Mutating a nanobody against the ribosome-associated translation inhibitor RaiA

The nanobody covers a patch of Flavobacteriaceae RaiA where exposed strands run beside a helix, presenting aromatic, polar and charged side chains.

Target: MEAIFEFVQLDKSENLESFTQKKLNKLENKYNWIVRANVFFKRDENQKPDGYICEIKLSVPGPEIFAQSNENSFEAAIAQTVSDLERQCSKRKAKMTSH

Starting nanobody: EVQLVESGGGLVQPGGSLRLSCAASGSTSNIRFKAWYRQAPGKGRELVAGILRRGSEHYADSVKGRFTISRDNAKNTLYLQMNSLRPEDTAVYYCAFGEKGYPDEDDFKYWGQGTLVTVSS

Residues are numbered sequentially along each chain, not by an antibody scheme. All structures and outcomes here are computed predictions for the interface, not measurements.

At the start, the binder's CDR2 lies against the strands, while CDR3 reaches from the strands to the helix. Each variant is built on the best design so far and compared with it.

1. The binder is modified by Y to N at position 102, and its predicted affinity holds about steady. In CDR3, Y102 packs against the target's A67, D84 and Q88. Asparagine keeps A67 and Q88, while the binder's R54 loses the target's I53. The ring seems dispensable, but the mutation is not kept.

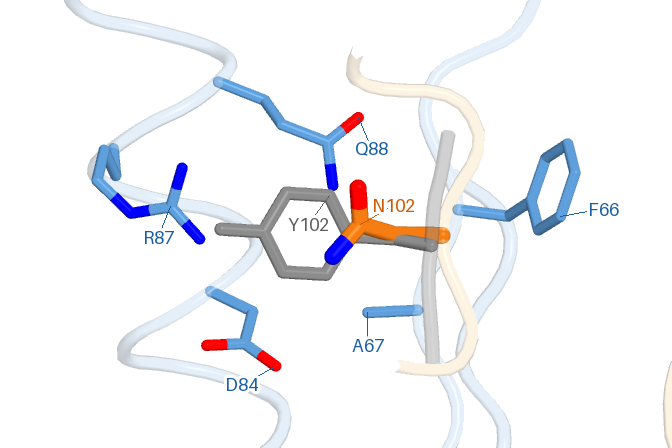
Y to N at position 102 near the target's A67, D84 and Q88, with the old side chain gray, the new one orange and target residues blue. Only one of the repeated predictions is pictured each time, with dashes for its possible hydrogen bonds; the text counts only contacts that most of the models share.

2. The binder with P to M at position 103 is expected to bind less tightly. Proline rests on the target's F66, and with methionine no reliable pose emerges. The rigid proline ring may both cover F66 and shape CDR3.

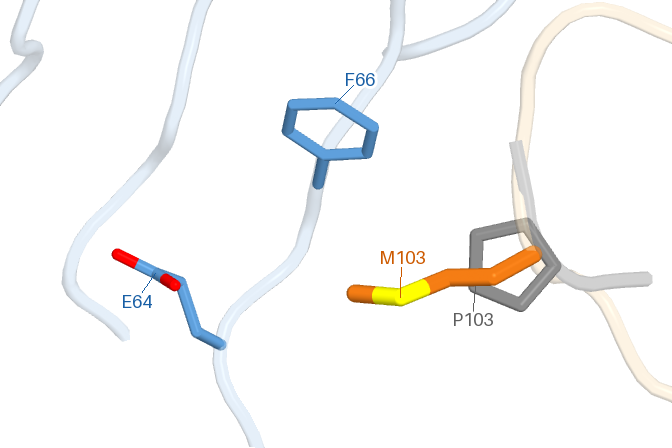
P to M at position 103, beside the target's E64 and F66.

3. The variant with D to G at position 104 and D to E at position 107 is dropped, with far weaker predicted binding. Both aspartates form salt bridges with the target's R87, and D104 also pairs with K91. The variant cannot be placed confidently. Lost charge pairing is plausible, but the two mutations cannot be judged separately.

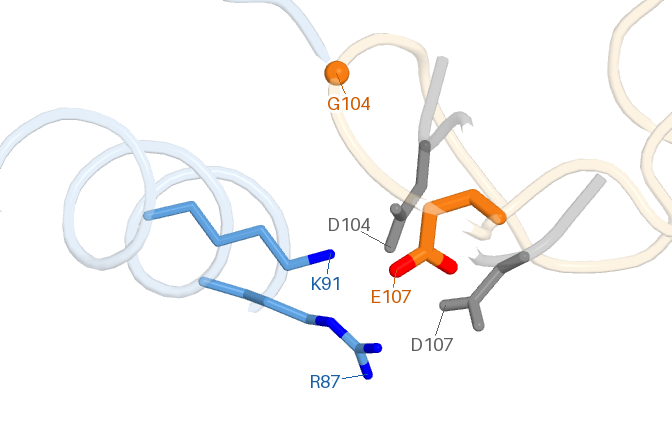
D to G at position 104 and D to E at position 107, laid onto the earlier pose near the target's R87 and K91.

4. With L to P at position 52 and D to T at position 104, predicted affinity falls sharply. L52 in CDR2 packs against the target's Q68, and threonine cannot replace the salt bridges of D104. No dependable pose is found, and either the lost charge or a proline-distorted backbone could be responsible.

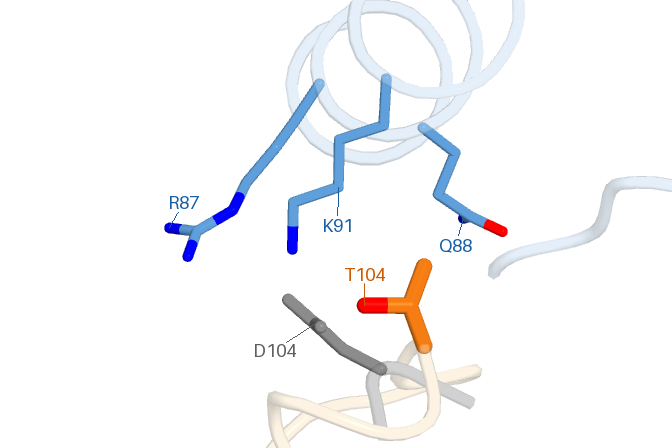
D to T at position 104, laid onto the earlier pose near the target's R87, Q88 and K91.

5. The binder with Y to F at position 102 is expected to bind far less tightly. Only a hydroxyl is removed from the ring lying on the target's A67, D84 and Q88, yet the pose becomes uncertain. Since asparagine is tolerated, polarity may matter here, though the contacts do not explain so large a loss.

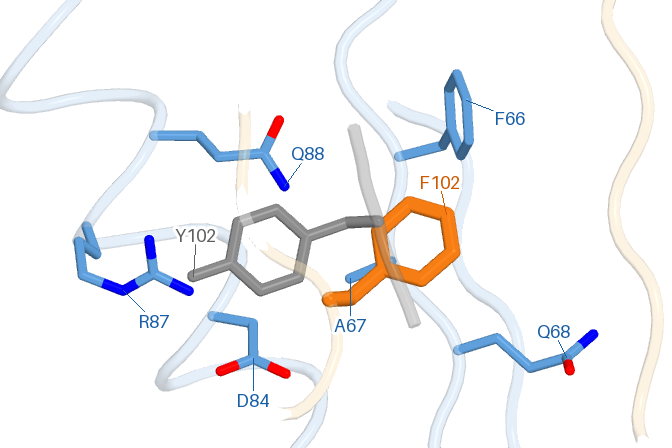
Y to F at position 102, among the target's A67, D84, R87 and Q88.

6. The variant with R to D at position 54 is predicted to bind far better and becomes the best design so far. Arginine pairs with the target's D44 and touches Q47, I53 and Q68. Aspartate instead forms a salt bridge with K42 and a hydrogen bond with Q68. These short-reach contacts apparently outweigh both the old ones and the nearby negative charge of the target's E55.

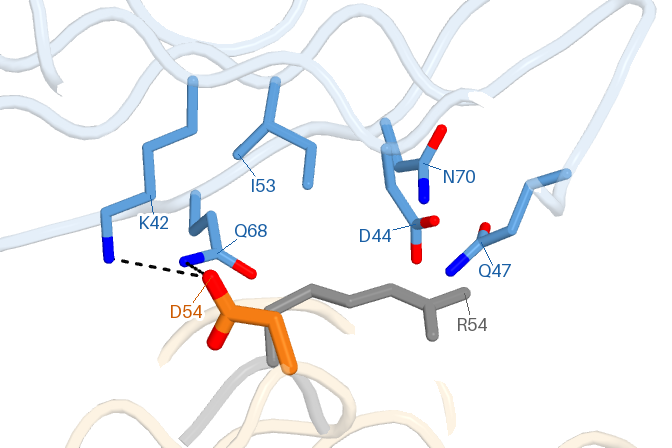
R to D at position 54, with the target's K42, D44, Q47 and Q68.

7. With K to W at position 100 and G to N at position 101, predicted affinity drops steeply. K100 sits near the like-charged target R87, and G101 makes a backbone-to-backbone hydrogen bond with Q68. The variant has no trustworthy pose. Added bulk at either position may outweigh any relief from repulsion.

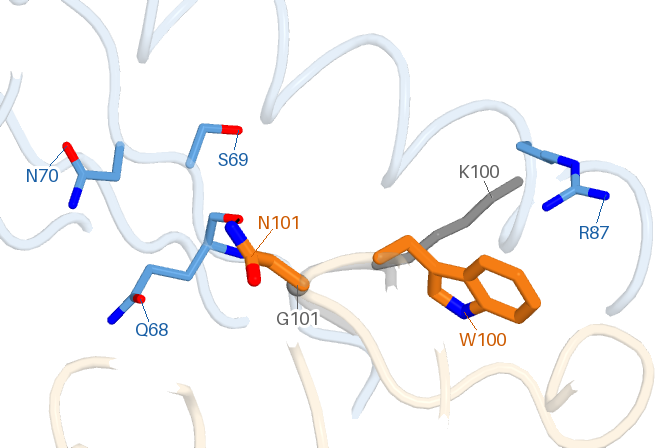
K to W at position 100 and G to N at position 101, near the target's Q68, N70 and R87.

8. The binder with Y to T at position 102 is expected to bind more tightly and is carried forward. Threonine keeps the target's A67 and D84 but gives up Q88 and a hydrogen bond that tyrosine makes to R87 in this design. The binder's D104 now packs against Q88, and its framework L47 regains F66. A small polar residue may let its neighbors settle closer.

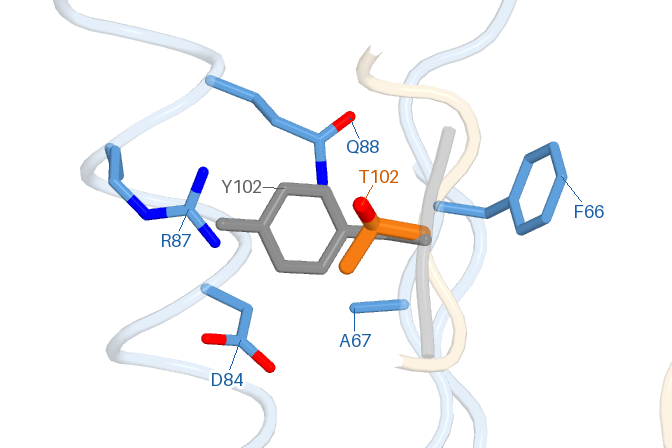
Y to T at position 102, with the target's A67, D84, R87 and Q88.

9. The variant with S to T at position 56 brings no clear predicted gain or loss and is set aside. Serine in CDR2 hydrogen-bonds to the target's E55, whereas threonine only grazes K42, E55 and Q68. That bond alone does not seem decisive.

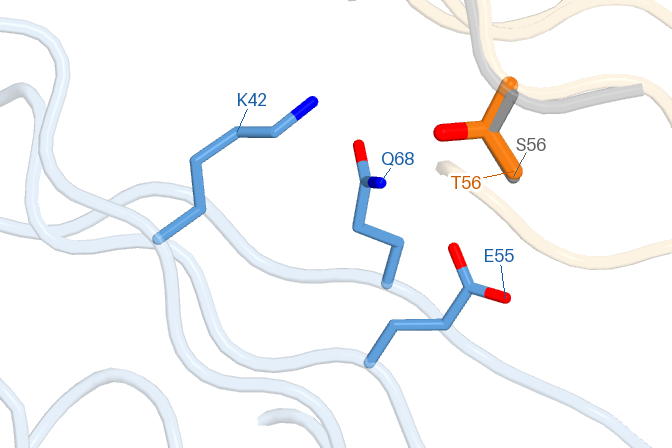
S to T at position 56, near the target's K42, E55 and Q68.

10. The binder is modified by T to L at position 102, and its predicted affinity falls. Leucine keeps the target's A67 and D84 and adds Q88, which the binder's D104 no longer touches. A greasy side chain probably suits these polar helix residues poorly.

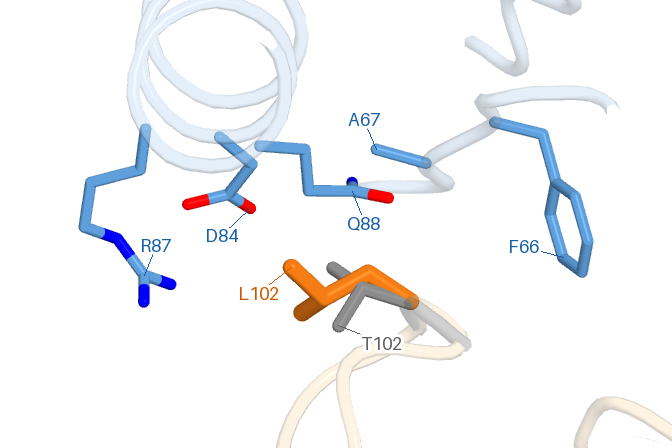
T to L at position 102, with the target's A67, D84 and Q88.

11. The binder with T to I at position 102 is expected to bind less well. Isoleucine keeps the target's D84 and trades A67 for Q88, again with D104 losing Q88. It branches like threonine, so the smaller size or the hydroxyl is the likelier source of threonine's advantage.

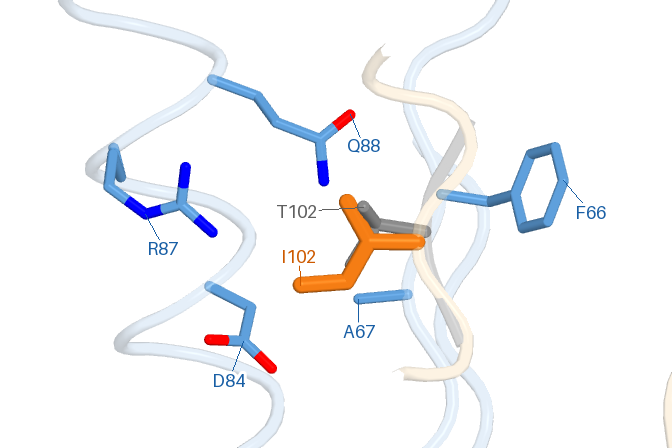
T to I at position 102, with the target's A67, D84 and Q88.

12. The variant with S to Y at position 56 is discarded, as its predicted binding is weaker. Tyrosine packs against the target's E55 and K57, and hydrogen-bonds to K57 instead of E55. The binder's H58 loses its own bond to E55, and L47 leaves F66, suggesting that the ring disturbs the surrounding fit.

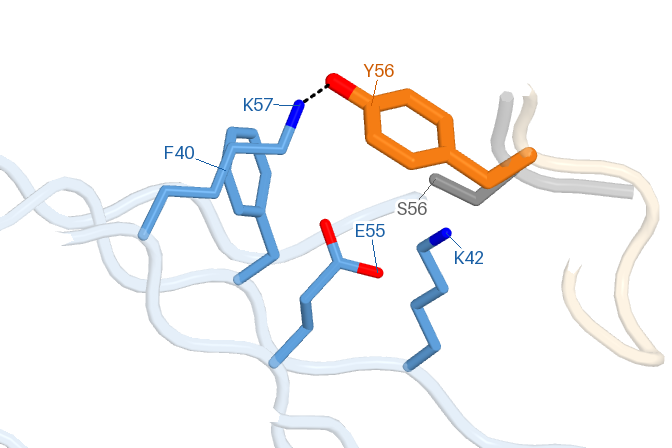
S to Y at position 56, near the target's E55 and K57.

13. With D to V at position 54, predicted affinity declines. Valine merely brushes the target's K42, I53 and Q68, without the salt bridge or hydrogen bond, and the binder's D104 loses Q88. This suggests that aspartate contributes more than the removal of arginine's bulk.

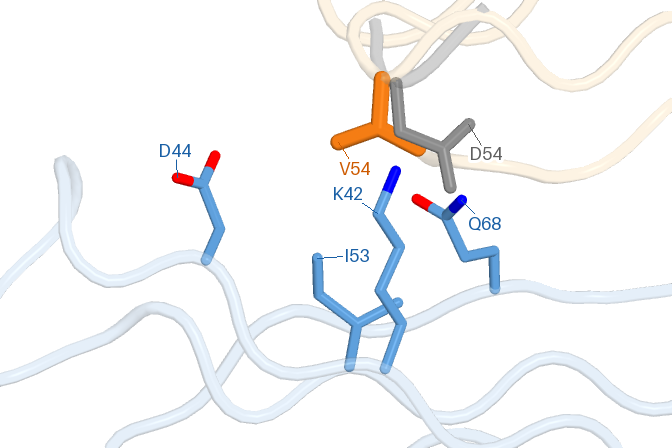
D to V at position 54, with the target's K42, I53 and Q68.

14. The binder with S to N at position 56 and H to R at position 58 is expected to bind far more weakly. Both hydrogen bonds to the target's E55 disappear. Arginine keeps F66 and pairs with E64 but lies near the positive K57. Elsewhere, the binder's R53 gains a bond to Q47, while L47 loses F66 and D104 loses Q88. Neither mutation can be blamed alone.

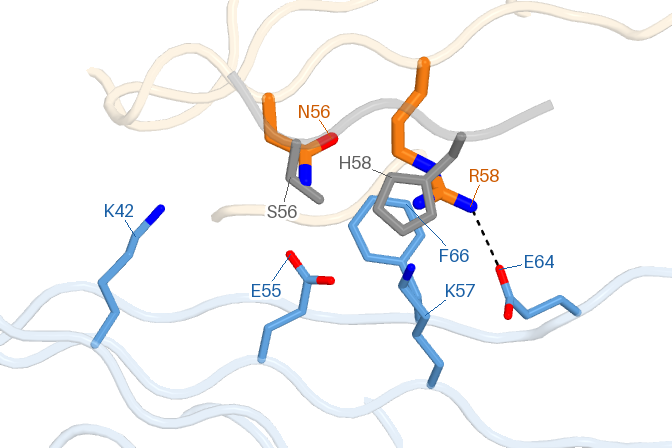
S to N at position 56 and H to R at position 58, with the target's E55, K57, E64 and F66.

15. The variant with D to N at position 107 is predicted to bind worse and is dropped. Asparagine, similar in shape but neutral, loses the salt bridge to the target's R87 and finds no stable partner. The binder's D104 also loses R87 and Q88, so this charge may anchor the neighboring loop.

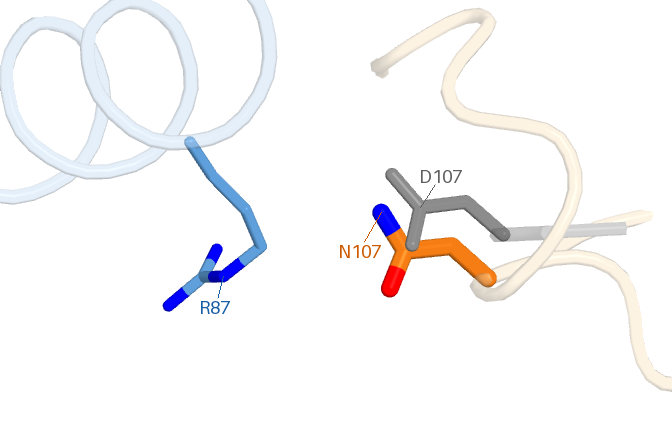
D to N at position 107, beside the target's R87.

16. With L to F at position 52 and F to M at position 108, predicted affinity rises, and both mutations are kept. Where leucine packs only against the target's Q68, phenylalanine spans E55, F66, A67 and Q68, although the binder's T102 loses A67 and D104 loses Q88. Position 108 makes no lasting target contact before or after. Broader strand coverage is the likely explanation, but neither mutation is tested alone.

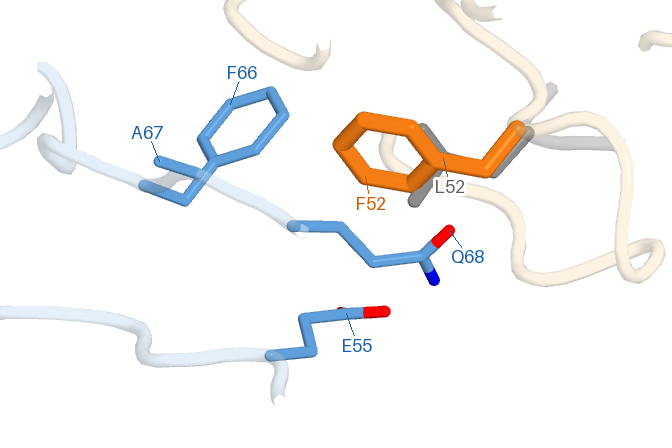
L to F at position 52, with the target's E55, F66, A67 and Q68.

17. The binder with G to S at position 101 is expected to bind less tightly. Serine keeps the backbone bond to the target's Q68 and adds packing there, but R32 in the binder's CDR1 loses its hydrogen bond to the backbone of N70. Even a small side chain may shift the loops.

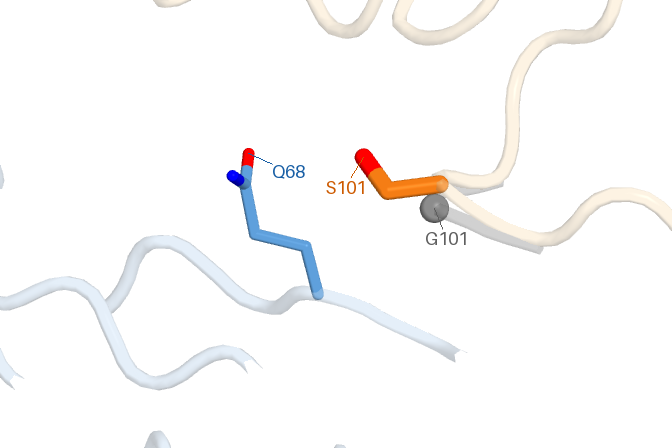
G to S at position 101, beside the target's Q68.

18. The variant with S to Y at position 56, now alongside F52, is predicted to bind far worse and is rejected. Tyrosine again replaces serine's hydrogen bond to the target's E55 with packing and a bond to K57. The contacts do not explain why the penalty is larger this time.

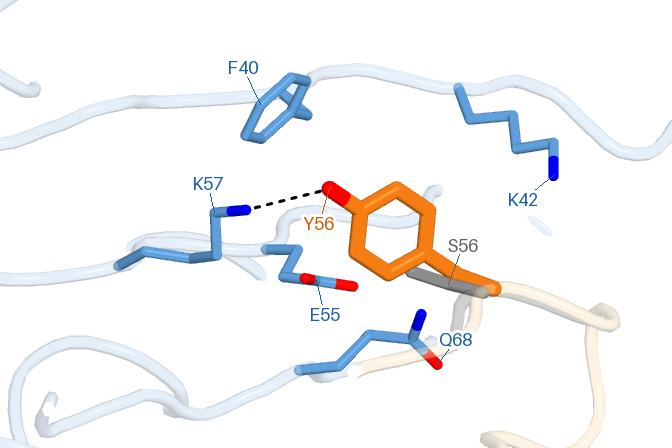
S to Y at position 56, with the target's E55, K57 and Q68.

The best design overall is variant 16, carrying L to F at position 52, R to D at position 54, Y to T at position 102 and F to M at position 108. Its modelled interface is confident, and it is predicted to bind far better than the starting nanobody.

Final nanobody: EVQLVESGGGLVQPGGSLRLSCAASGSTSNIRFKAWYRQAPGKGRELVAGIFRDGSEHYADSVKGRFTISRDNAKNTLYLQMNSLRPEDTAVYYCAFGEKGTPDEDDMKYWGQGTLVTVSS

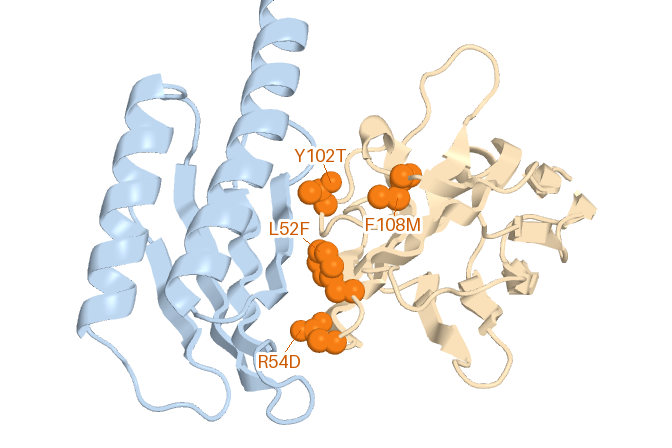
The final complex, with the target pale blue, the binder pale orange and side chains that differ from the start as orange spheres.

On the strands, the predictions favor surrounding the target's F66 with the binder's F33, L47, H58, P103 and probably an aromatic residue at position 52. They favor aspartate at position 54 facing K42 and Q68, a small hydroxyl-bearing residue at position 56 near E55, and glycine at position 101 against the Q68 backbone.

On the helix, they favor a small polar threonine at position 102 against the target's D84, with the binder's acidic D104, D106 and D107 meeting R87 and K91. They argue against neutralizing D54 or D107, replacing P103, adding a side chain at position 101, placing tyrosine at position 56, or using a purely hydrophobic residue at position 102.